The binder covers a largely helical patch on its target, a response regulator receiver protein from Aureimonas sp. AU4. Aromatic side chains, small alanines and acidic residues share this surface, which extends onto a neighbouring loop.

Target sequence: MTTNDVLKNAADSPIAGKRVLIAEDDFYIAADLAYAFEREGAVVVGPLSTLAEGVAAASSGNPLDGAVLDINLFGERTYPLVDMLRERGVPCVLATGYGRSAIPILYQHIPHHQKPFDSQAVIASLFG

Starting minibinder, 63 residues: SVLERQIEGYEKARAFFEEQIEELKEEAGGEADPDEIAELTRENRERVAFAERKIAEAEAALQ

The binder's first helix runs past target Glu53, Pro47, Phe27 and Ala31, while its second faces target Asp32, Ala34, Tyr35 and Glu38. All structures here are predicted, and every binding outcome is computed from them rather than measured. Each mutant edits the binder and is compared with the best design so far, from which it is made.

## Phe50→Glu

Under Phe50→Glu, the interface is predicted to become far weaker. In the starting design, this second-helix phenylalanine rests against target Ala34, Tyr35 and Glu38; with glutamate, the binder cannot be placed reliably. Removing a large nonpolar surface and bringing a negative charge near Glu38 may both contribute. Phe50 stays.

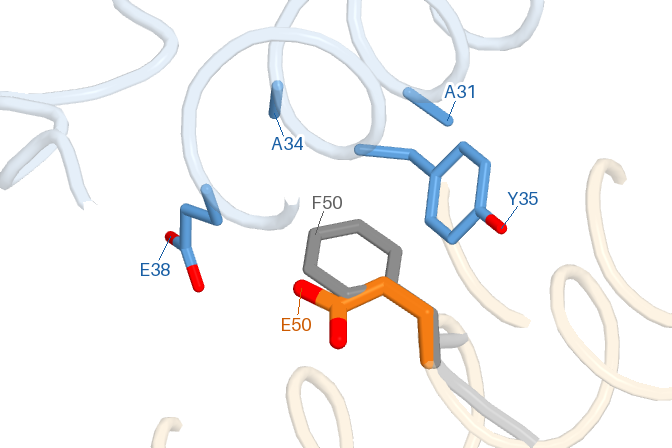
Phe50→Glu, laid onto the earlier pose near target Ala34, Tyr35 and Glu38, with the old side chain gray, the new one orange and target residues blue. Throughout, dashed lines are the polar contacts of just the one model drawn; the text counts only contacts that most of the models share.

## Tyr10→Arg

Following Tyr10→Arg, the complex shows severely impaired binding in the prediction. The tyrosine, on the first helix, lies against target Ala31, whereas the mutant has no dependable docked position. An alanine methyl group offers nothing to balance a charge, which probably makes arginine a poor neighbour. The edit is dropped.

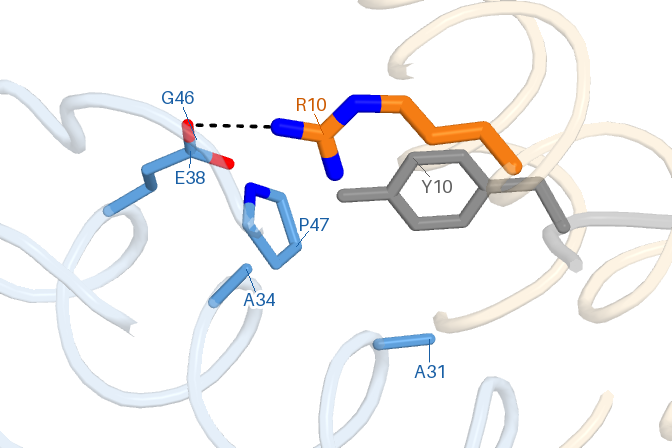
Tyr10→Arg beside target Ala31, Ala34, Glu38 and Pro47.

## Tyr10→Lys

If Tyr10→Lys is tested, it is expected to come out far behind the starting design. Again the ring that covers target Ala31 is removed, and no trustworthy arrangement emerges. Together, the two basic replacements suggest that a flexible, charged chain cannot stand in for this ring. Tyr10 is retained.

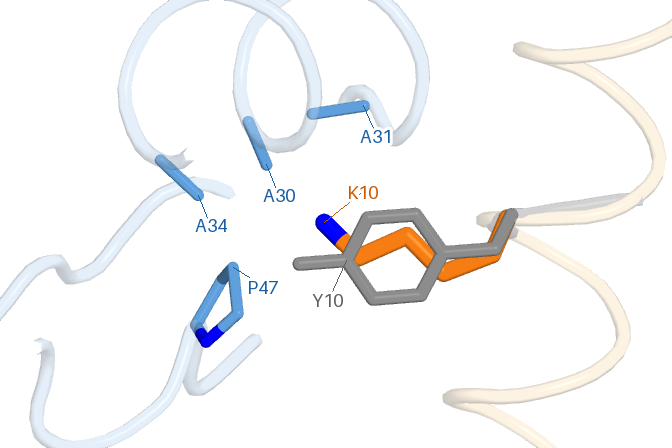
Tyr10→Lys, superimposed on the earlier pose, with target Ala30, Ala31, Ala34 and Pro47.

## Val2→Thr

The Val2→Thr mutant's predicted affinity rises above that of the starting design. Valine, at the beginning of the first helix, touches target Glu53. Threonine keeps that contact and adds a hydrogen bond, plausibly because it offers the carboxylate a hydroxyl within much the same branched shape. Binder Lys12 also comes to rest on target Phe27. The edit is carried forward.

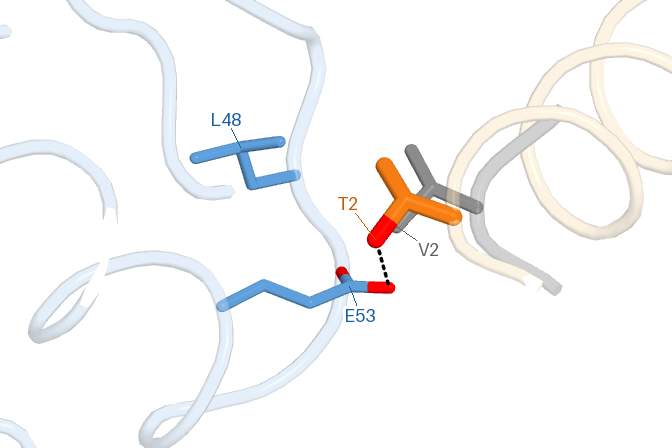
Val2→Thr next to target Leu48 and Glu53.

## Lys54→Arg

With Lys54→Arg, the computed outcome is a looser binder than the best design so far. Both side chains form a salt bridge from the second helix to target Glu38, and arginine adds a hydrogen bond to the backbone of target Gly46. These contacts do not explain the decline. Lysine remains.

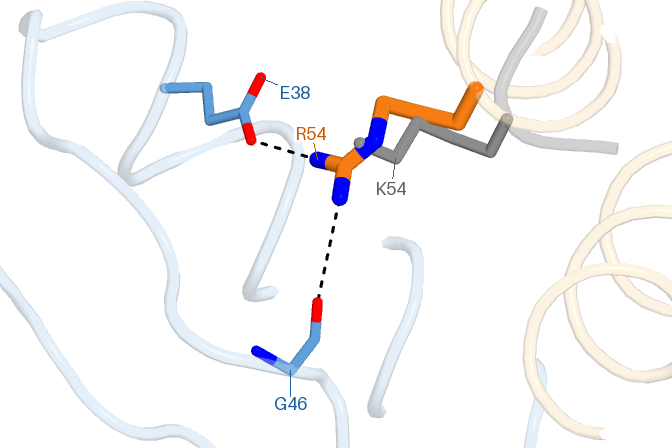
Lys54→Arg with target Glu38 and Gly46.

## Ala13→Leu

The Ala13→Leu mutant is expected to bind far less avidly than the best design so far. Alanine, midway along the first helix, sits against target Phe27, and leucine reaches both Phe27 and Tyr28. However, the binder shifts, and its Thr2 and Arg5 lose their hold on target Glu53. The extra bulk seems to fit only by displacing the helix, so alanine is kept.

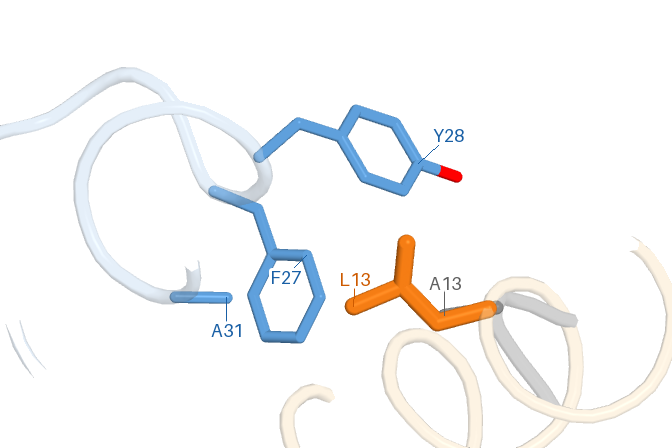
Ala13→Leu near target Phe27, Tyr28 and Ala31, with the old binder laid onto the new pose.

## Glu46→Asp and Phe50→Ser

Under Glu46→Asp and Phe50→Ser together, the modelled interface becomes much weaker. Both shorter side chains still touch target Tyr35. Binder position 46, however, loses its hydrogen bond to that tyrosine and its salt bridge to target Arg39, while position 50 no longer reaches target Ala34 or Glu38. Binder Phe17 also parts from target Tyr28. Either edit could be responsible, and neither is kept.

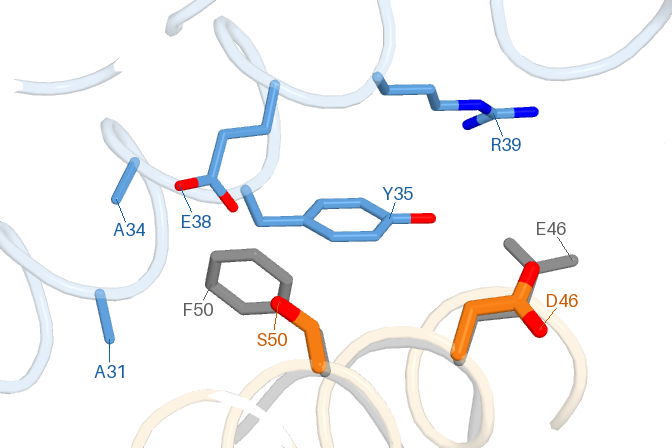
Phe50→Ser and Glu46→Asp facing target Ala34, Tyr35, Glu38 and Arg39.

## Gln6→His

Following Gln6→His, predicted binding is impaired. Histidine preserves glutamine's hydrogen bond from the first helix to the backbone of target Pro47 and adds contact with target Phe27. Nearby, binder Arg5 gains a hydrogen bond to target Ser49, and binder Tyr10 trades Pro47 for Phe27, but binder Thr2 and Lys12 lose their packing. The rigid ring may cost its neighbours more than it contributes. Glutamine stays.

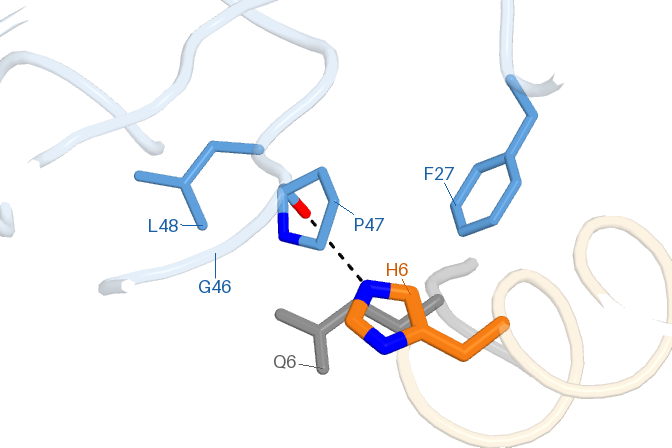
Gln6→His among target Phe27, Gly46, Pro47 and Leu48.

## Glu27→Gln and Phe50→Tyr

If Glu27→Gln and Phe50→Tyr are tested together, they are predicted to fall behind the best design so far. Binder position 27, on the first helix, has no persistent target contact in either form. Tyr50 keeps the phenylalanine's packing and adds a hydrogen bond to target Glu38, but binder Phe17 loses target Tyr28. The hydroxyl may disturb the fit, although the two edits are not separated. Both are discarded.

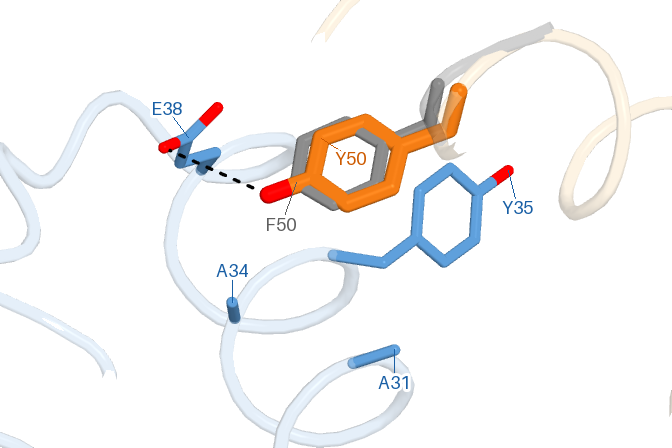
Phe50→Tyr against target Ala34, Tyr35 and Glu38.

## Tyr10→Trp

The Tyr10→Trp mutant's computed affinity sinks below that of the best design so far. Tyrosine now touches target Ala31 and Pro47, and tryptophan adds Phe27 and Ala34. Yet binder Lys12 and Phe17 lose target Phe27 and Tyr28, respectively, suggesting that the larger ring gains ground at the expense of the rest of the helix. Tyrosine is kept.

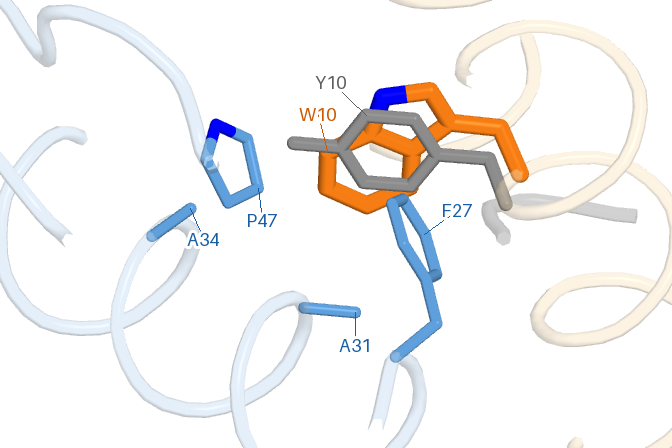
Tyr10→Trp with target Phe27, Ala31, Ala34 and Pro47.

## Gly9→Val

Under Gly9→Val, the interface is predicted to become stronger. Glycine only grazes target Phe27, whereas valine settles against the ring, and binder Gln6 gains contact with target Gly46. A nonpolar side chain probably fills a gap here, and replacing flexible glycine may also steady the first helix. Val9 joins Thr2 in the best design so far.

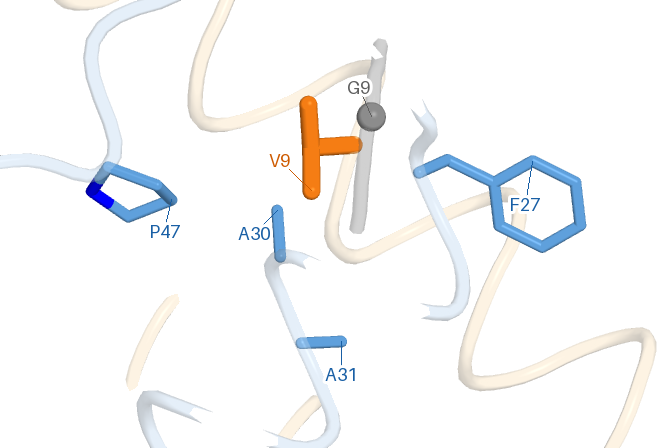
Gly9→Val beside target Phe27, Ala30, Ala31 and Pro47.

## Phe16→Val and Phe17→Trp

The mutant with Phe16→Val and Phe17→Trp is expected to bind more avidly than the best design so far. On the first helix, Val16 maintains its predecessor's contacts with target Phe27 and Tyr28. Trp17 still lies against Tyr28, but also hydrogen-bonds to it and reaches target Ala31, while binder Tyr10 gains target Ala34. The indole's broader face and NH donor offer a plausible explanation, though neither edit is tested alone. Both are carried forward.

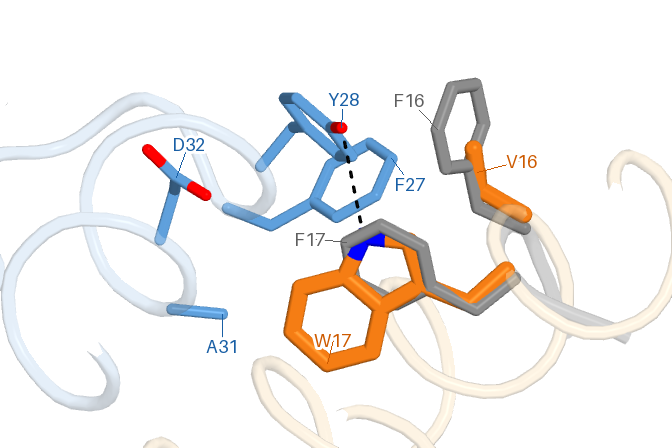
Phe17→Trp and Phe16→Val near target Phe27, Tyr28 and Ala31.

## Arg47→Gln

Under Arg47→Gln, the modelled interface becomes neither appreciably stronger nor weaker. This second-helix arginine forms a salt bridge with target Asp32 and leans on target Tyr35; glutamine keeps only the latter contact. The charge pair apparently adds little, perhaps because water competes for both partners. With no clear gain, Arg47 remains.

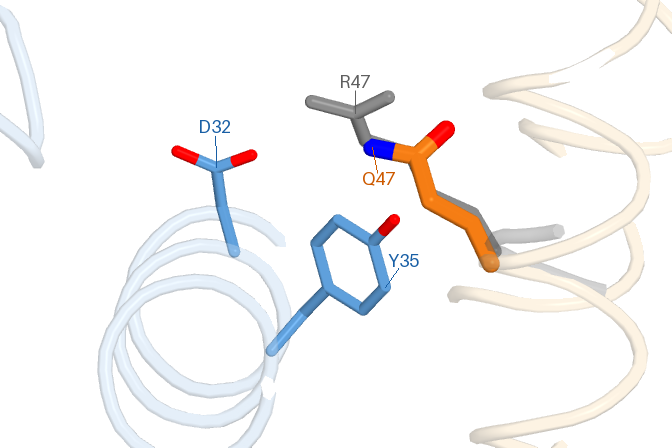
Arg47→Gln opposite target Asp32 and Tyr35.

## Tyr10→Trp and Arg47→Ile

Following Tyr10→Trp and Arg47→Ile, the complex shows greatly impaired computed binding. Tryptophan meets the same target residues as tyrosine: Ala31, Ala34 and Pro47. Isoleucine keeps contact with target Tyr35 but gives up Asp32. Binder Glu46 also loses its hydrogen bond to Tyr35, although binder Glu43 gains a salt bridge to target Arg39. Tryptophan's earlier setback suggests that it contributes, but isoleucine's share is unknown. Neither is adopted.

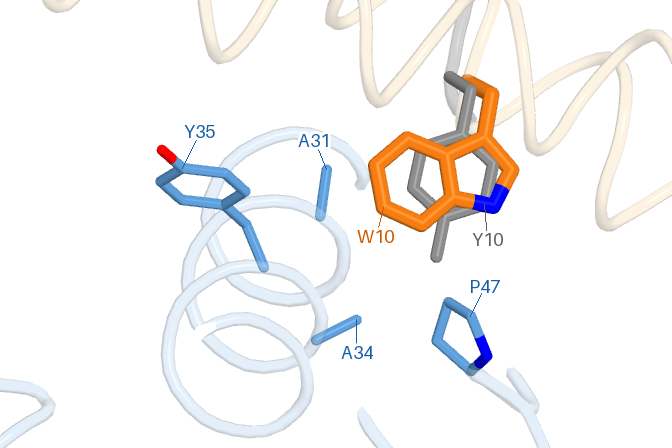
Tyr10→Trp near target Ala31, Ala34, Tyr35 and Pro47.

## Val9→Ala

If Val9→Ala is tested, it is expected to come out about level with the best design so far. Alanine still touches target Phe27, while binder Gln6 exchanges its contact with target Gly46 for a hydrogen bond to the backbone of target Pro47. A single methyl group thus seems to supply most of what glycine lacks. Valine stays in place.

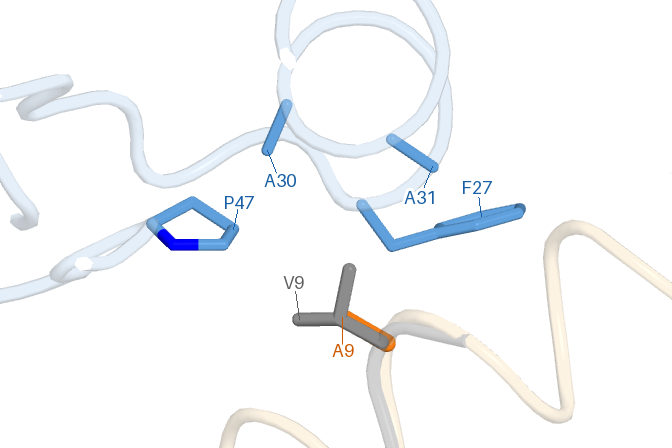
Val9→Ala alongside target Phe27, Ala30, Ala31 and Pro47.

## Lys12→Met and Arg47→Phe

With Lys12→Met and Arg47→Phe, predicted affinity drops below that of the best design so far. Methionine rests on target Phe27 as lysine does, and phenylalanine retains target Tyr35 without the salt bridge to Asp32. Since glutamine loses that bridge at little cost, the contacts do not account for the drop. Both edits are set aside.

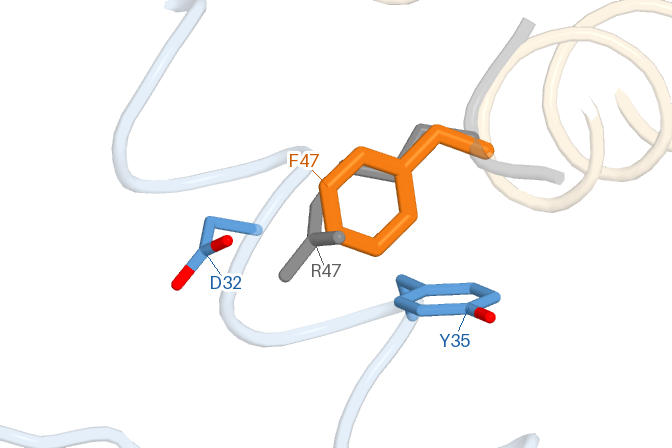
Arg47→Phe with target Asp32 and Tyr35.

## What the target wants from a binder

The best design overall carries Val2→Thr, Gly9→Val, Phe16→Val and Phe17→Trp. Its interface is modelled with confidence, and it is predicted to bind far better than the starting design.

Final sequence: STLERQIEVYEKARAVWEEQIEELKEEAGGEADPDEIAELTRENRERVAFAERKIAEAEAALQ

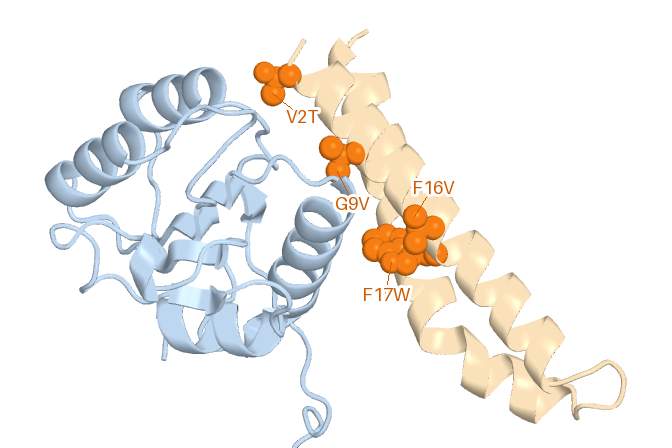
The whole final complex, with the target pale blue, the binder pale orange and side chains that differ from the start as orange spheres.

The predictions favor a binder that lays aromatic rings over target Ala31, Ala34 and Tyr35. Binder Tyr10 and Phe50 appear to carry this core: the charged replacements tried fare very poorly, and no mutant with a larger side chain at either position improves on them. Around target Phe27 and Tyr28, size matters. The preferred binder has valine or alanine at position 9, alanine rather than leucine at 13, and Val16 paired with Trp17.

At the edges, the predictions favor polar partners, with binder Thr2 and Arg5 meeting target Glu53, binder Glu46 meeting target Tyr35, and binder Lys54 meeting target Glu38. Binder position 6 does better with glutamine than histidine, and position 47 accepts arginine or glutamine, while hydrophobic residues there appear only in unsuccessful double mutants. The main things to avoid are charge in the aromatic core and added bulk that wins a local contact while dislodging others along the helix.